User: How can a binder grip a surface where acidic side chains lie among lysines, histidines and a few nonpolar groups? Covering a charge strips away its water, which is costly unless a partner takes over. My target is a thioesterase from Cyclobacterium, and my binder is a nanobody.

Target: MNKNQQRFINYMSRFVTYTWYMLGNLPSVVFWGVRIKKINMDSCQTTIPYNWRTKNPFKSIYFATLCGGAELASGSLCLLHLTGSEKFSMLVVDLNAQFVKKADAEITMQCEDGHLIQQTLSGLAQPGDTSTLKTTIIGHNPNNEIVAKFEVTWSFKRK

Starting nanobody: QVQLVESGGGVVQPGRSLRLSCAASGFTISSYAMGWYRQAPGKQRELVAYIYSGADEARYADSVKGRFTISRDNSKNTMYLQMNSLKPEDTAVYYCARLKSFYDDYEYWGQGTQVTVSS

Backbone model:
Amino acid sequence: MNKNQQRFINYMSRFVTYTWYMLGNLPSVVFWGVRIKKINMDSCQTTIPYNWRTKNPFKSIYFATLCGGAELASGSLCLLHLTGSEKFSMLVVDLNAQFVKKADAEITMQCEDGHLIQQTLSGLAQPGDTSTLKTTIIGHNPNNEIVAKFEVTWSFKRK
Amino acid sequence: QVQLVESGGGVVQPGRSLRLSCAASGFTISSYAMGWYRQAPGKQRELVAYIYSGADEARYADSVKGRFTISRDNSKNTMYLQMNSLKPEDTAVYYCARLKSFYDDYEYWGQGTQVTVSS
Repeated sequence: MNKNQQRFINYMSRFVTYTWYMLGNLPSVVFWGVRIKKINMDSCQTTIPYNWRTKNPFKSIYFATLCGGAELASGSLCLLHLTGSEKFSMLVVDLNAQFVKKADAEITMQCEDGHLIQQTLSGLAQPGDTSTLKTTIIGHNPNNEIVAKFEVTWSFKRK
Repeated sequence: QVQLVESGGGVVQPGRSLRLSCAASGFTISSYAMGWYRQAPGKQRELVAYIYSGADEARYADSVKGRFTISRDNSKNTMYLQMNSLKPEDTAVYYCARLKSFYDDYEYWGQGTQVTVSS
């Protein structure tokens, strides 16, 4: 883990710095109250509150907010690994969601694909090399029951 | 006192099967993401398979997809790697690992078990 990656973790883990960054770059997560709860090189957790900003008409969390929380968990972990000496770009190319249980409480989304992301990026040896990676994000309610499973596929390009 | 002890390695002919075991102590195996890695002589350690914390979901390296199956038995606090249709390219030392958690920023590794696939 390099100095810039540690700075990324510190910046995204603190409420004030995260909020400042997201107001400028992804204000919808600020409105919803979606936050990065924890992040390290192996995994990222985001939380989605259940409240008037995130609810749907059926007394559960709006599916777009669940997708947003899942994508943020995966995307933040990818961005952490991209924070290095080499230049890469990344793009979402697919999202698949399976909704298993009603999400009517705070949901924790977790992506644990850090080693797989690292392995994928290390395989991009030359500028112009590309690869895709399907990441898995699992959402749990406060009773540790699975409420949703996501697959977010990223395309990486070494510049 | 986190410990991971691998077993089940050996010498087998191509096309045969082996099952590796990773007995865990000092923690509850279901609470962590757990994985199998391998290192062939002169090569970097590579991910083979891992299983997500609190879930049945698993991931596999492309080179082993469809041939290997990772699982865990929470009652025995043990993780397994079922290796079918073994190839000479699968020859390596296999390690089990516990990935970092949010409250314990340590990876824990076993000492490894040798798998040799040769005729």

Expert: We can compare each variant with the current lead, initially your starting nanobody. All structures and outcomes here are computed predictions, not measurements. Numbering runs sequentially along each chain, without an antibody scheme, and every swap is in the binder.

User: In CDR2, Ser53 hydrogen-bonds to target Gln110 and Glu112, and its backbone also bonds to Glu112. Explain what S53N does to binding.

Expert: It is predicted to impair binding severely. No reliable bound structure emerges, so I can only infer that the larger amide fits poorly where the small hydroxyl sits. Ser53 stays.

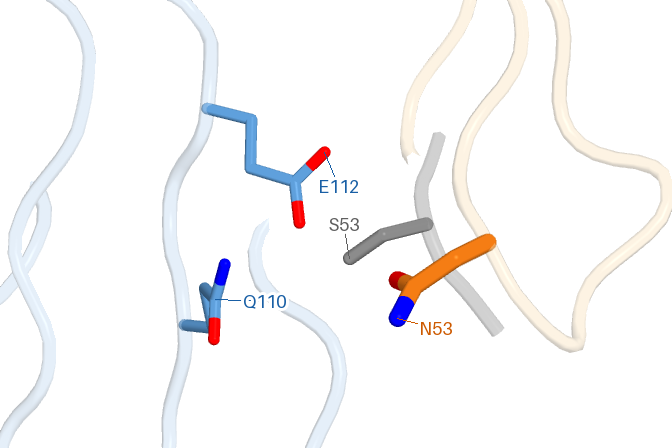
S53N beside target Gln110 and Glu112, with the old side chain gray, the new one orange and target residues blue. In every panel, a dashed line is a polar contact in that particular model; only those that persist from model to model count as bonds in the text.

User: Its neighbor Tyr52 lies against target Glu112, Asp113, Thr136 and Ile138, and hydrogen-bonds to Asp113. Is Y52H expected to be affinity-enhancing or affinity-reducing?

Expert: Expected to be strongly reducing, so Tyr52 stays. The variant cannot be placed with confidence. Histidine's shorter ring probably cannot cover that patch and still reach the aspartate.

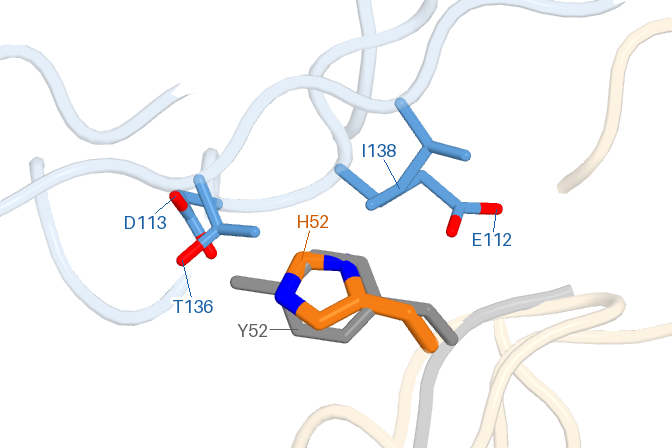
Y52H with target Glu112, Asp113, Thr136 and Ile138.

User: Also in CDR2, Glu57 touches target Ile138 and forms a salt bridge with Lys149. Binder Arg59 pairs with target Asp113 and bonds to the Lys134 backbone. Is E57R with R59T an improvement or a regression?

Expert: A large predicted regression, and neither swap is kept. The binding geometry is uncertain. Facing a lysine with arginine and taking away an aspartate's partner could each hurt, but their effects cannot be separated here.

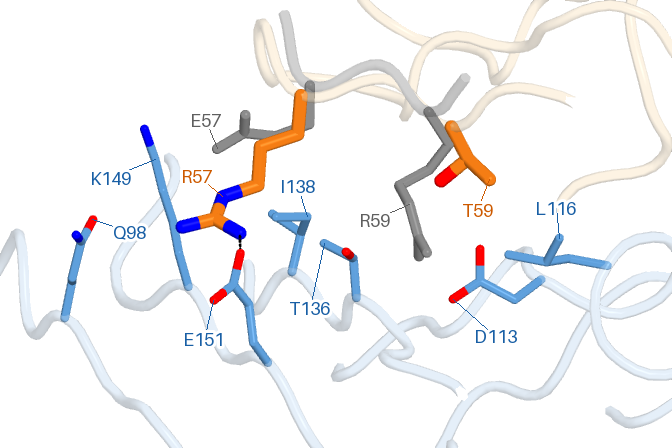
E57R and R59T amid target residues including Asp113, Ile138, Lys149 and Glu151.

User: Gly54 in CDR2 makes a backbone hydrogen bond to target His140, while Leu99 in CDR3 rests on target His115. Would adopting G54L with L99R improve our hit?

Expert: Yes, a large predicted improvement, and this becomes the current lead. Leu54 lies against His140, while Arg99 keeps the His115 contact and adds a salt bridge to target Asp42. Binder Tyr50 shifts from target Asp113 to His115 and the Glu112 backbone, and binder Glu107 loses its hydrogen bond to His115. Added nonpolar contact and charge pairing may both help, though neither swap can take the credit alone.

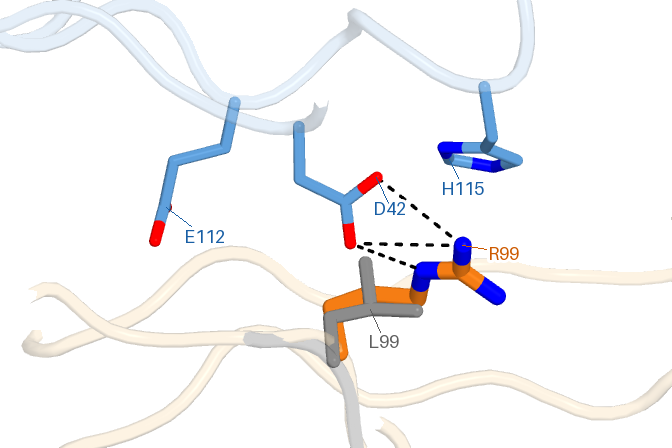
L99R with target Asp42, Glu112 and His115.

User: So Tyr50, in CDR2, now touches target His115 and bonds to the Glu112 backbone. Explain what Y50T does to binding.

Expert: It sharply impairs predicted binding, and Tyr50 stays. There is no dependable complex to inspect, but threonine is probably too short to replace either the ring or the hydroxyl at its tip.

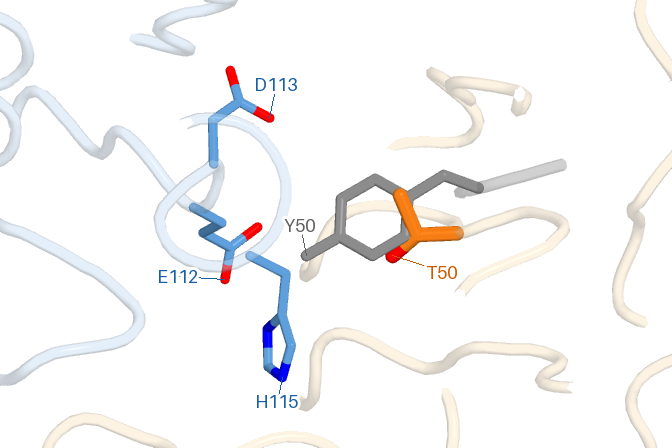
Y50T with target Glu112, Asp113 and His115.

User: In the current lead, Arg59 touches target Leu116 as well as bonding to Asp113 and the Lys134 backbone. Is R59W expected to enhance or reduce affinity?

Expert: Expected to reduce it, so Arg59 stays. Tryptophan keeps the Leu116 contact but gives up the polar bonds. Elsewhere, framework Tyr37 loses hold of target His115, although binder Tyr50 regains its bond to target Asp113. Aromatic bulk seems a poor substitute for a positive charge here.

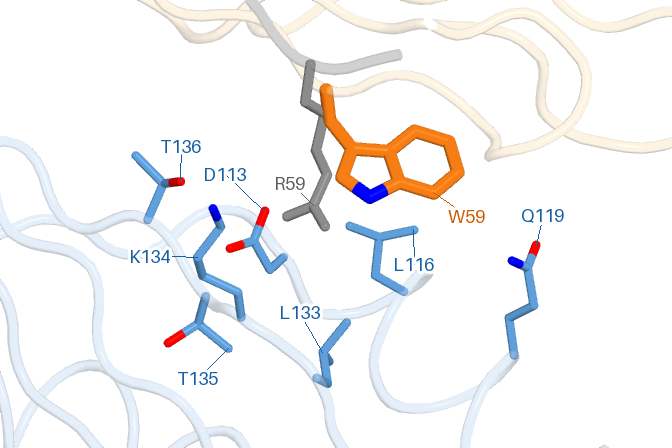
R59W amid target residues including Asp113, Leu116 and Lys134.

User: In CDR3, Arg99 contacts target Asp42 and His115, and Phe102 spreads over target Lys38, Ile39, Asn40, Ser43, Cys44 and Gln45. Is R99L with F102S an improvement or a regression?

Expert: Neither; it is predicted to perform on par, and the current lead stands. Leu99 touches Asp42 without a salt bridge, and Ser102 hydrogen-bonds to Gln45. Framework Leu47 gains a backbone bond to target Gln119, and binder Tyr50 shifts again. These gains may offset the losses, or one swap may mask the other. Either way, neither Arg99 nor Phe102 looks indispensable.

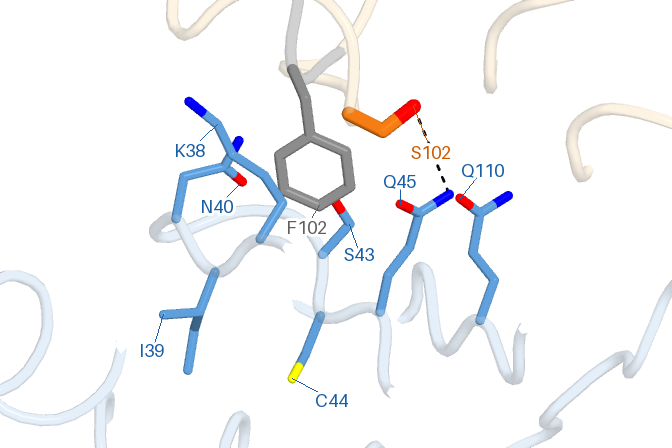
F102S amid target residues including Lys38, Asn40, Ser43 and Gln45.

User: Binder Glu57 still meets target Ile138 and Lys149, and Phe102 still covers the patch around target Ser43. Would moving to E57R with F102P improve our hit?

Expert: No, a major predicted setback, and both swaps are dropped. No trustworthy binding arrangement emerges. Arg57 may repel Lys149, and proline may distort CDR3 by restricting its backbone. E57R has now featured in two poor variants, but never alone.

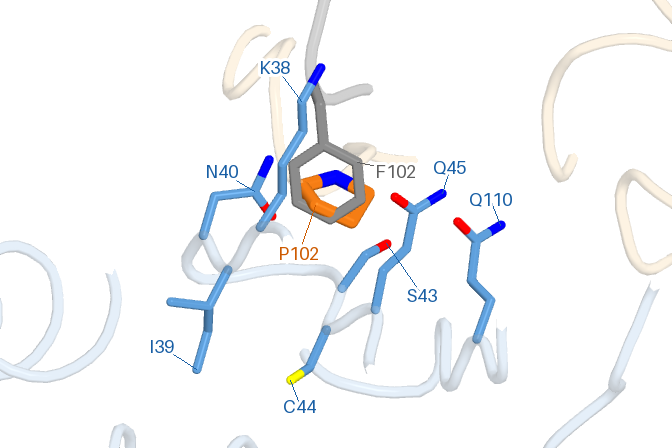
F102P, with the variant laid onto the earlier design's pose, near target residues including Lys38, Asn40, Ser43 and Gln45.

User: Return to binder Tyr52, which covers target Glu112, Thr136 and Ile138 and bonds to Asp113. Explain what Y52N does to binding.

Expert: Modelled binding is greatly impaired, so Tyr52 remains. The variant's placement is unresolved. Both asparagine and histidine can form hydrogen bonds, which suggests that polarity is not enough without tyrosine's reach and broad ring.

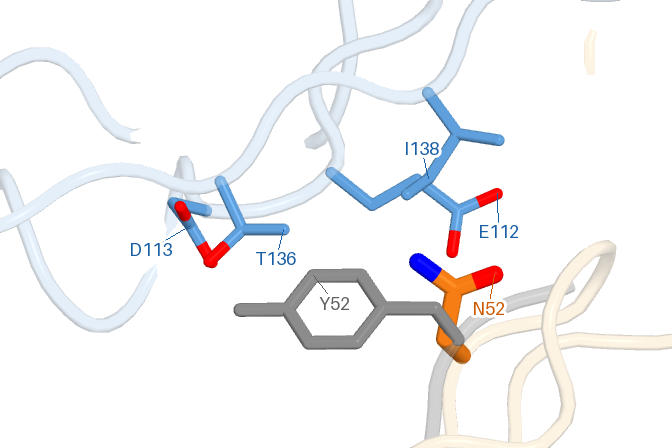
Y52N with target Glu112, Asp113, Thr136 and Ile138.

User: Binder Tyr50 meets target His115 and the Glu112 backbone, while Leu54 leans on target His140. Is Y50N with L54S expected to enhance or reduce affinity?

Expert: Expected to reduce it greatly, and neither is carried forward. The complex is too uncertain to read contacts from. Both swaps remove packing surface, and Y50T suggests that losing the tyrosine could suffice, leaving the role of L54S unclear.

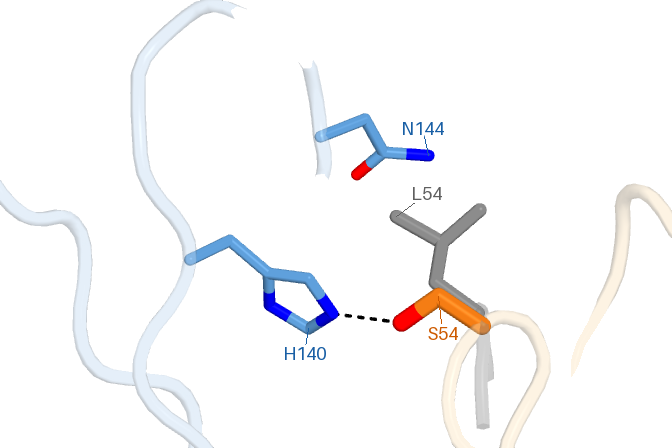
L54S with target His140 and Asn144.

User: Binder Arg99 pairs with target Asp42 and lies along His115. In terms of binding, is R99G an improvement or a regression?

Expert: A predicted regression, so Arg99 stays. Glycine only grazes Asp42, while binder Tyr37 loses target His115 and binder Tyr52 loses target Ile138. Since leucine is tolerated here alongside F102S, lost bulk or a looser loop may matter more than lost charge.

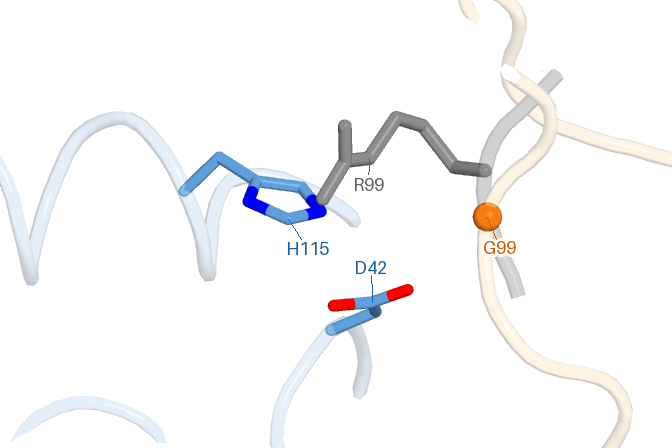
R99G with target Asp42 and His115.

User: Lys100 in CDR3 touches target Asp42 and makes a backbone hydrogen bond to it. Would trading the current lead for the K100R variant improve our hit?

Expert: Yes, a predicted improvement, and it becomes the current lead. Arg100 keeps the backbone bond, adds a salt bridge to Asp42 and reaches target Asn40. Framework Leu47 gains contacts with target His115 and Gln119, though some packing against target Ile138 goes. The charge is unchanged, so the benefit probably comes from arginine's longer reach and broad, flat guanidinium group.

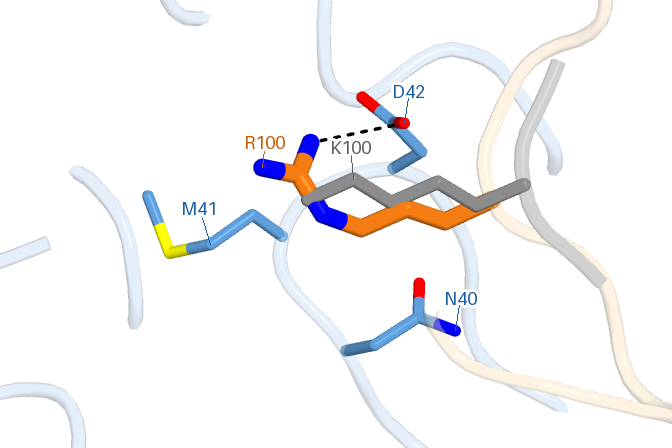
K100R with target Asn40, Met41 and Asp42.

User: Binder Ser53 still hydrogen-bonds to target Gln110 and Glu112. Explain what S53A does to binding.

Expert: It is predicted to weaken binding, so Ser53 stays. Alanine preserves the backbone bond to Glu112 but loses the side-chain bonds. Together with S53N, this suggests that the position needs both small size and a hydroxyl.

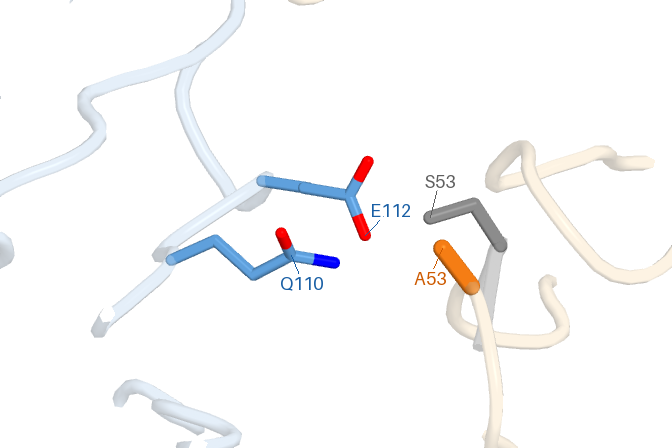
S53A with target Gln110 and Glu112.

User: Ala33 in CDR1 sits against target Glu112. Is A33G expected to be affinity-enhancing or affinity-reducing?

Expert: Expected to be enhancing, making this the current lead. Gly33 hardly reaches Glu112, but binder Tyr50 now presses against that glutamate and bonds to its side chain instead of its backbone. Binder Arg100 adds a backbone bond to target Ser43, while Arg99 and Phe102 lose contact with target His115 and Lys38, respectively. Removing the methyl may give the glutamate room to settle against Tyr50.

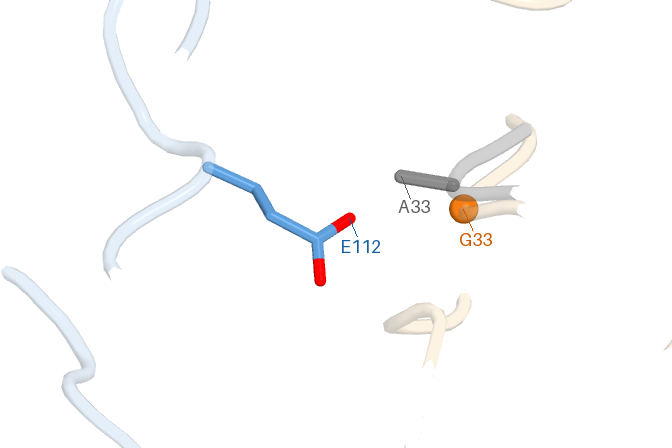
A33G with target Glu112.

User: Binder Arg59 retains its links to target Asp113, Leu116 and the Lys134 backbone. Is R59D an improvement or a regression over the current lead?

Expert: A predicted regression, so Arg59 stays. Aspartate merely brushes Leu116 and makes neither the salt bridge nor the backbone bond. Binder Arg100 also loses its bond to target Ser43. As with tryptophan, the likely cost is losing a long, positive partner for Asp113.

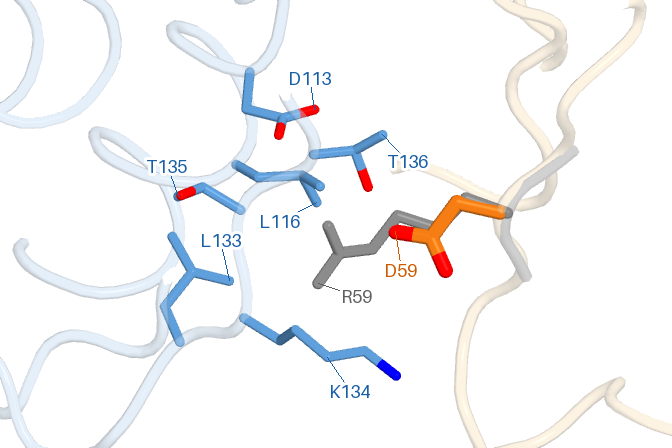
R59D amid target residues including Asp113, Leu116 and Lys134.

User: Which design comes out best overall?

Expert: The one carrying A33G, G54L, L99R and K100R. It is predicted to bind far better than the start, with a confidently modelled interface.

Final nanobody: QVQLVESGGGVVQPGRSLRLSCAASGFTISSYGMGWYRQAPGKQRELVAYIYSLADEARYADSVKGRFTISRDNSKNTMYLQMNSLKPEDTAVYYCARRRSFYDDYEYWGQGTQVTVSS

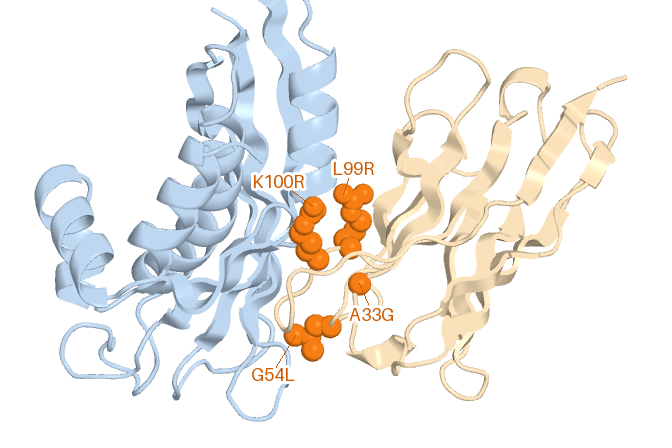
The whole final complex, with the target pale blue, the binder pale orange and side chains that differ from the start as orange spheres.

User: What does this target want from a binder?

Expert: The predictions favor a close polar fit around target Glu112 and Asp113. On the binder, that means tyrosines at 50 and 52 for packing and hydrogen bonds, a small hydroxyl at 53, arginine at 59, and glycine at 33, apparently to leave room.

Near target Asp42, they favor arginine over lysine at binder position 100 and a substantial side chain at 99, where charge may be optional. Binder Leu54 against target His140 and binder Glu57 opposite target Lys149 are worth keeping, although no variant isolates either. Framework Tyr37 and Leu47 cover the target helix around His115, but neither is varied.

The predictions argue against shrinking the CDR2 tyrosines, enlarging Ser53 or removing its hydroxyl, cutting position 99 down to glycine, or giving up the positive charge at 59. E57R and F102P are disfavored at least in combination, while position 102 accepts serine when paired with R99L.